A histidine sits at the end of a short strand on the surface of phosphoribosylglycinamide formyltransferase 1, an enzyme of purine synthesis, here from Actinomycetota. That strand, a greasy patch beside it and a nearby helix form the site for a 66-residue minibinder.

Target sequence: MRIAVLASGSGTILQAMIEASIPIQLVVTDRQCTAETIATHNNITLIRVERNSYGKDFDRDTYTCEVRDALIDHKIDLIAMAGFGTILNKPIYDDFSNRILNTHPSLLPSFPGWHAVEEALEYGVK

Starting binder: MRRYRVEAESPEGVERMSLDERELRRYLERNFGELIALLVMAAMVGAEIPVAEGELNGVRIRIELE

Folding the sequences together gives this model.
């Protein structure tokens, strides 16, 4: 089983998985973050799929396809979303149905202006 | 003693459980295998807010610290 970890921040979940001796084939990030350092320190392949926007003009479909293509190219069987700050949509769920585990879901309450809160959450992921 | 609320949804229905750490690990091992069980338990250790959610083997599962 080939496992990828998606992370955007401190990487404490990634670190815990490494300390548990879980074989991790790939770390994917959406930005420069401490999880990248953890991956390279542990000799884990790292791919950064950097966003070109955190605003309303963000092309989420194209971004998700780039992440999906990287995962397919590395023959990933299971995706662990471990503090990944970019919300991914339909393209990845089409190819990885029943093979995605989310270990850091959003906990922000729903309120008026949800899109503005969502954008701030994605930008400020630690 | 840490306890976890587990909700598992399958075509046969919804199961809700309150499990301690050993019971949770054993439940995950039985339903998803040893590697996925270790992955989930490690994620719960590393997470600031211990929550895991996913769809695995046709089961939609949610796990959270009580």

All structures and outcomes here are computed rather than measured, with each mutation's effect inferred from a predicted interface.

At the start, the binder's second helix lays Leu35, Leu39 and their neighbors across target residues including Met1, Ile3, Met17 and Leu101. Its third strand pairs with the backbone of target Asn102, and the following loop reaches target Asn98. Each trial mutates the best binder so far, called the reference.

Is L56A bad news for predicted binding?

Result: Yes, it's bad news. Leu56, on the binder's third strand, only grazes target Leu78, Asn98 and Ile100, yet with alanine there the binder cannot be placed reliably. The larger side chain may support this end of the interface more than its light contacts suggest.

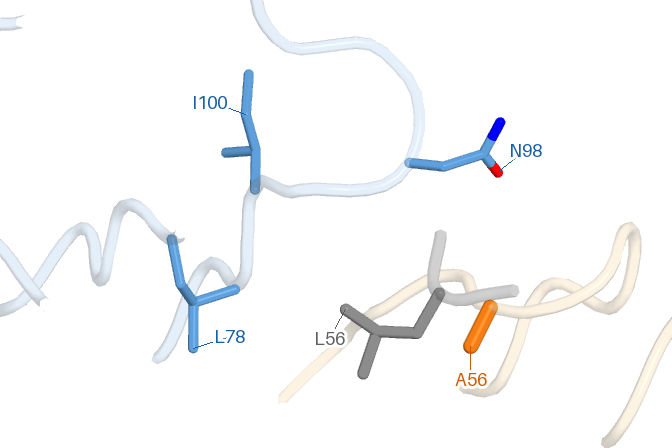
L56A laid onto the earlier pose near target Leu78, Asn98 and Ile100, with the old side chain gray, the new one orange and target residues blue, as in all the close-ups. Each close-up shows one of several predicted models, with close polar atoms joined by dashes; some don't hold up in repeat predictions, and the text doesn't count them.

Is the N31R variant expected to keep, gain or lose binding?

Result: It is likely to gain binding, and it becomes the reference. Position 31, in the binder's first helix, has no lasting contact with the target as either asparagine or arginine. The gains come elsewhere: binder Ile49 settles against target Thr103 and His104, and binder Val51 forms a backbone hydrogen bond with His104, extending the strand pairing. The contacts don't reveal how arginine brings this about.

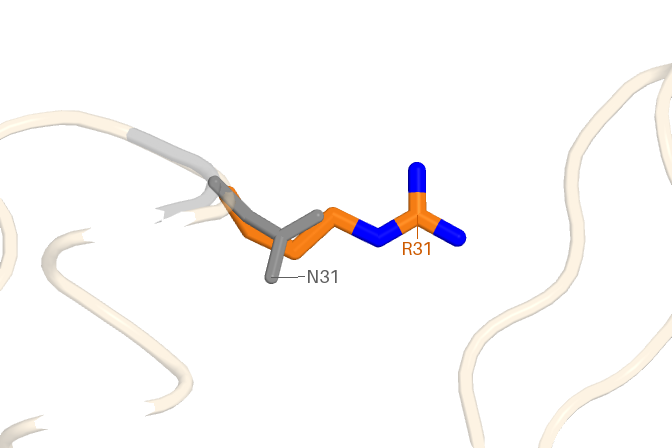
N31R, with the old binder laid onto the new pose and no target residue close enough to draw.

Does L35A+A52G render the binder less effective in the prediction?

Result: Yes, far less effective. In the reference, the second helix's Leu35 covers target Met1, Ile3 and Pro23, while the third strand's Ala52 brushes target Leu101, Asn102 and Thr103. The variant has no dependable docking position. Alanine offers less hydrophobic surface than leucine, and glycine makes a strand more flexible, so either mutation could be responsible.

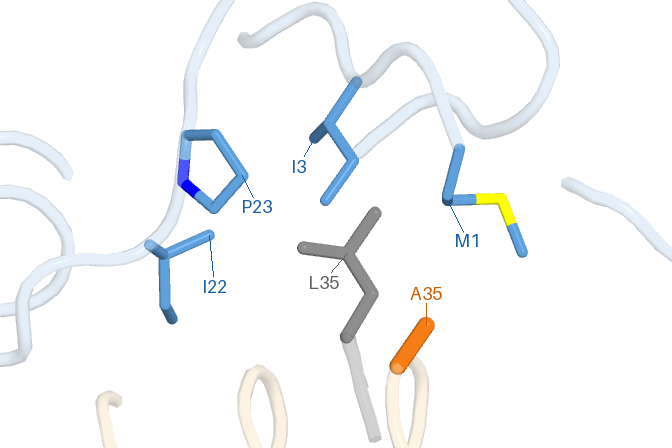
L35A beside target Met1, Ile3, Ile22 and Pro23.

Should A52K be considered a predicted gain-of-binding variant?

Result: No, it loses heavily. Where the binder's alanine lightly meets target Leu101, Asn102 and Thr103, lysine leaves the whole placement uncertain. A long, charged side chain is probably hard to accommodate so close to the paired strands.

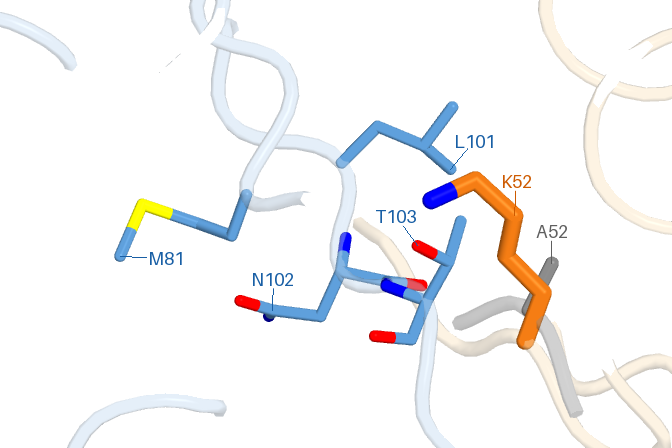
A52K laid onto the earlier pose, with target Met81, Leu101, Asn102 and Thr103.

Does the L39I variant hold the target more tightly in the model?

Result: Seemingly yes, and it is the new reference. Binder position 39, on the second helix, keeps its contacts with target Ile3, Met17 and Ile22 while trading target Ala80 for Leu101. Isoleucine is as large and greasy as leucine but branches nearer the backbone, a shape that apparently suits this patch better.

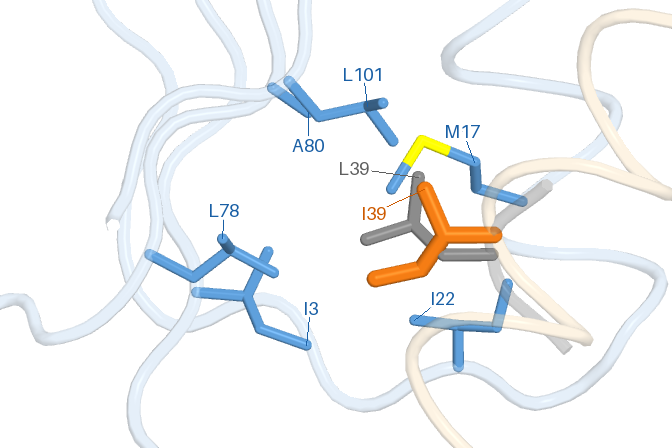
L39I among target Ile3, Met17, Ile22, Leu78, Ala80 and Leu101.

Does N57D confer improved predicted recognition of the target?

Result: No, recognition worsens. Both asparagine and aspartate at this binder loop position just skim target Asn98. Binder Leu38 picks up target Ala20, but binder Leu56 loses the contact it now has with target Arg99. An acid might seem a natural neighbor for that arginine, yet no salt bridge appears.

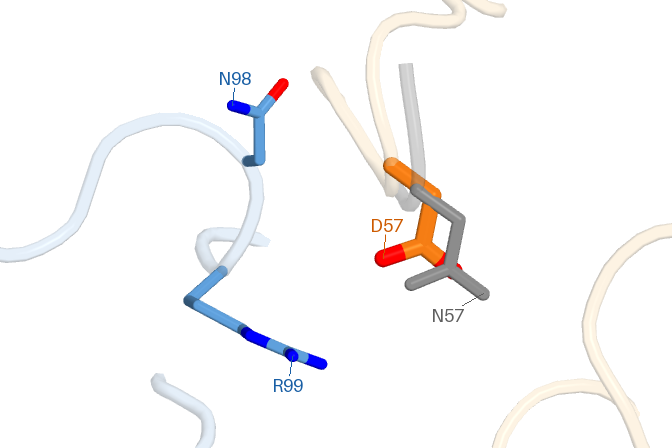
N57D next to target Asn98 and Arg99.

Is L56A, this time on a reference carrying N31R+L39I, bad news for predicted binding?

Result: Yes, very bad news. Leucine rests against target Arg99, whereas alanine finds no lasting partner, and the binder shifts. Binder Val40 leaves target Leu101, binder Ile49 leaves target His104, and binder Val51 loses its backbone bond to that histidine. The damage reaches the far end of the strand, suggesting that Leu56 helps hold it all in position.

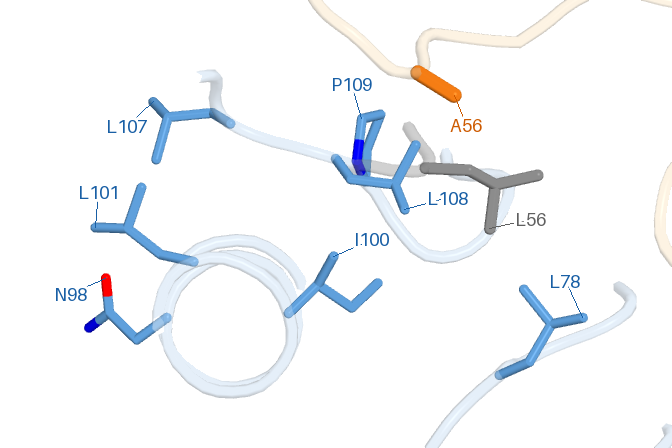
L56A with target Leu78, Asn98, Ile100, Leu101, Leu107, Leu108 and Pro109.

Would E7S be expected to keep, gain or lose binding?

Result: It is likely to keep it, and the reference stands. Neither glutamate nor serine at this spot on the binder's first strand engages the target consistently, which fits the lack of effect from removing the charge.

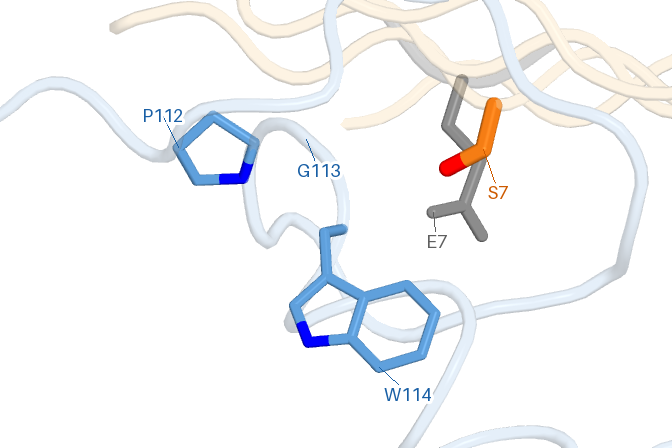
E7S with target Pro112, Gly113 and Trp114.

Does E15F make the binder less effective at binding in the model?

Result: Yes, less effective. Position 15, on the binder's second strand, stays clear of the target with either side chain, so the aromatic ring buys no new packing. Binder Leu56 also loses target Arg99, a remote change that the contacts don't explain.

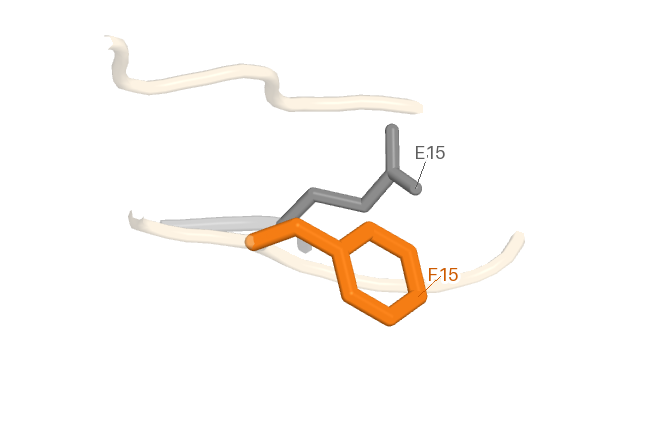
E15F, with no target residue near enough to be drawn.

Should E7L+R62Q count as a predicted gain in binding?

Result: No, it loses binding. Binder position 7 still has no regular partner, while on the fourth strand glutamine gives up the contact Arg62 made with target Ser110. Binder Gly46 gains a backbone hydrogen bond to target Thr12, but binder Ile49 comes away from target Ile13, Thr103 and His104. That lost packing may be the main cost, though it can't be pinned on either mutation.

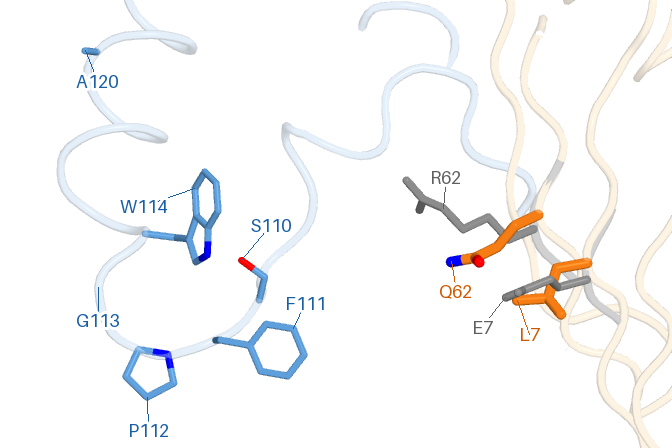
R62Q and E7L with target Ser110, Phe111, Pro112, Gly113, Trp114 and Ala120.

Is the A47W+A52S variant predicted to hold on more tightly?

Result: Seemingly not; its grip loosens sharply. Ala47, on the binder's second helix, nestles against target Ile13, and binder Ala52 lies lightly along target Asn102 and Thr103. With both replaced, no trustworthy arrangement emerges. Tryptophan may crowd the target helix, or polar serine may suit the strand poorly; this trial can't separate the two.

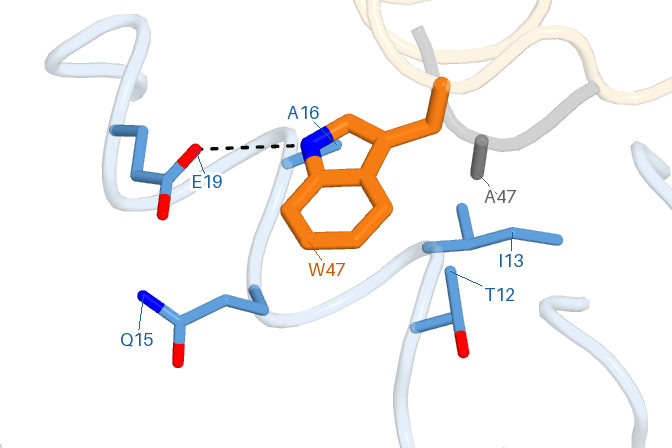
A47W beside target Thr12, Ile13, Gln15, Ala16 and Glu19.

Does L56S improve recognition of the target in the prediction?

Result: No, recognition gets much worse. Serine drops leucine's contact with target Arg99 and merely grazes target Asn98. The binder moves, bringing its Ile36 onto target Leu101 but pulling its Ile39 off target Ile3 and its Val40 off Leu101. Binder Gly58 also loses its backbone bond to Asn98. Like alanine, serine seems to lack the greasy bulk needed here.

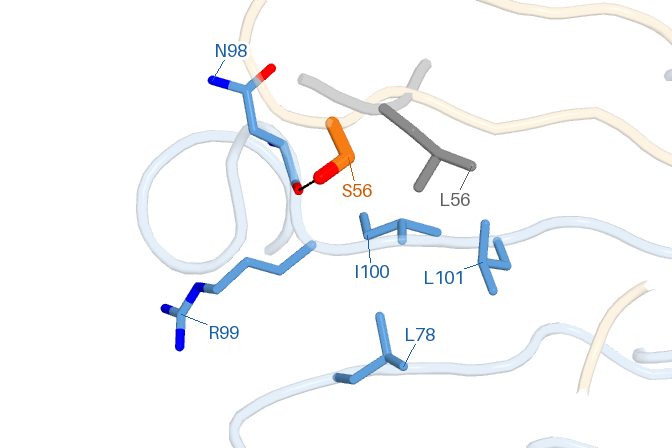
L56S with target Leu78, Asn98, Arg99, Ile100 and Leu101.

Is I49V+G58N bad news for modelled binding?

Result: No, it's good news, and both mutations join the reference. In the loop before the binder's third strand, the smaller Val49 still reaches target Ile13, Thr103 and His104. In the loop after it, Asn58 keeps glycine's backbone bond to target Asn98 and adds hydrogen bonding through its side chain. Binder Asn57 gains a backbone bond to Asn98 too. This richer polar network is a plausible explanation, although neither mutation is tested alone.

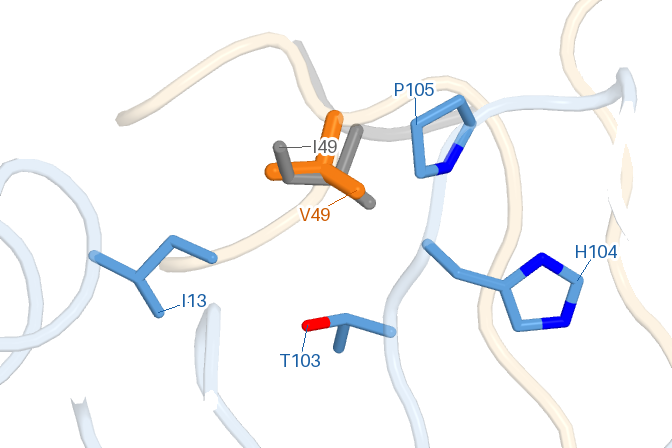
I49V against target Ile13, Thr103, His104 and Pro105.

Is R31N+V49P expected to keep, gain or lose binding?

Result: It is likely to lose a great deal. Binder position 31, back to asparagine, remains out of contact, while Pro49 loses valine's hold on target Ile13, Thr103 and His104. Binder Pro50 leaves target Pro105, binder Ile39 leaves target Leu101, and the backbone bond from binder Val51 to His104 breaks. New contacts from binder Val45 and Gly46 to target Ala16 and Thr12, respectively, don't compensate. Proline may distort the loop, but undoing the helpful N31R could also contribute.

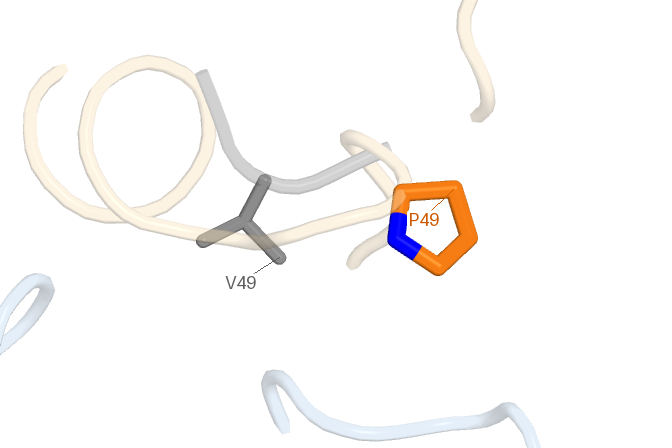
V49P, with the old binder laid onto the new pose and no target residue within drawing range.

Does L56H leave the binder less effective in the prediction?

Result: Yes, far less effective. Histidine hydrogen-bonds to the backbone of target Asn98, but leucine's contact with target Arg99 disappears, as does binder Asn57's backbone bond to Asn98. Taken with alanine and serine, this suggests that position 56 needs hydrophobic character as well as size.

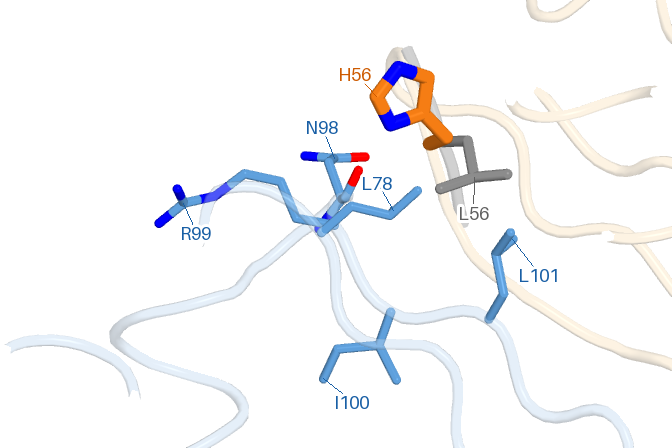
L56H near target Leu78, Asn98, Arg99, Ile100 and Leu101.

Should A52V+E53D be considered a gain-of-binding variant in the model?

Result: Yes, it gains binding and becomes the reference. On the binder's third strand, Val52 lightly touches target Leu101 as well as Asn102 and Thr103. The shorter Asp53 gives up glutamate's packing against target His104, but keeps the hydrogen bond to it and the backbone pairing with Asn102, and adds a side-chain bond to Asn102. Binder Leu56 takes up contact with Leu101 as binder Val40 lets go.

Valine is compact, nonpolar and at home in strands, which may distinguish it from the glycine, lysine and serine tried there. Aspartate seems the right length to reach both polar partners. Either mutation, or both, may account for the gain.

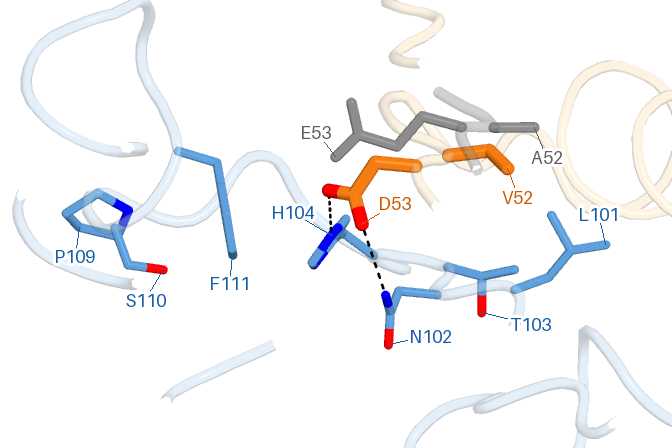
E53D and A52V with target Leu101, Asn102, Thr103, His104, Pro109, Ser110 and Phe111.

Does the D53I variant hold the target more tightly in the prediction?

Result: Seemingly not; its grip loosens greatly. Isoleucine preserves the backbone pairing with target Asn102 but cannot make aspartate's side-chain bonds to Asn102 and His104. Binder Val49 loses target Ile13 and Thr103, and binder Ala47 loses target Thr12. Binder Leu38, Val40 and Gly46 pick up target Ala20, Leu101 and Thr12, respectively, without making up the difference. Strand pairing alone appears insufficient at position 53.

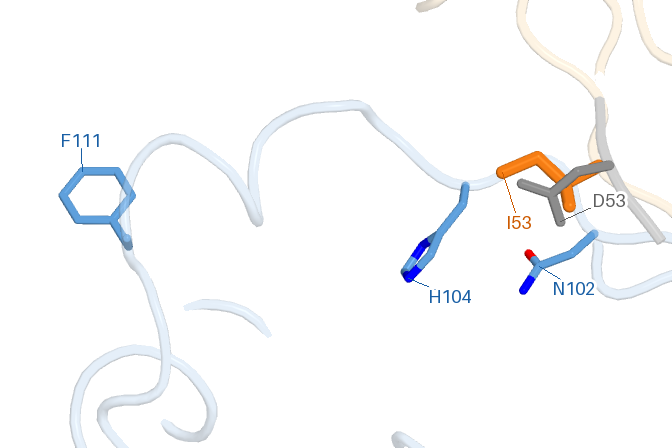
D53I beside target Asn102, His104 and Phe111.

The best design overall carries N31R+L39I+I49V+A52V+E53D+G58N. It is predicted to bind far better than the starting binder, with a confidently modelled interface.

Final binder: MRRYRVEAESPEGVERMSLDERELRRYLERRFGELIALIVMAAMVGAEVPVVDGELNNVRIRIELE

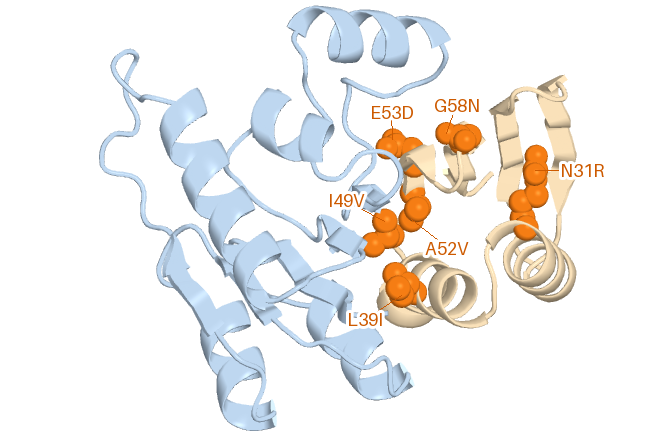
The whole final complex, with the target pale blue, the binder pale orange and side chains that differ from the start shown as orange spheres.

So what does this target want from a binder? The predictions favor a hydrophobic helix face, with binder Leu35, Leu38, Ile39 and Ala42 covering the patch around target Ile3, Met17 and Ile22, and isoleucine preferred to leucine at 39. Beyond it, a small Ala47 meets target Thr12 and Ile13, Val49 fits against target Ile13, Thr103 and His104, and Pro50 rests on target Pro105 and Ser106.

They also favor a strand that pairs with target His104 and Asn102 through the backbone of binder positions 51 and 53. The best combination has a compact nonpolar residue at 52 and a short hydrogen-bonding acid at 53. Binder Leu56 supplies greasy bulk against target Arg99 and Leu101, while binder Asn57 and Asn58 hydrogen-bond to target Asn98. Arginine is favored at binder position 31, though it acts without any lasting contact of its own.

The clearest things to avoid in the binder, by these predictions, are a small or polar residue at 56, lysine at 52 and isoleucine in place of the acid at 53. Asp57 and Phe15 carry smaller penalties. Ala35, Trp47, Pro49, Gln62, Leu7 and glycine or serine at 52 deserve caution, but each appears only in a losing pair, so its own effect remains uncertain.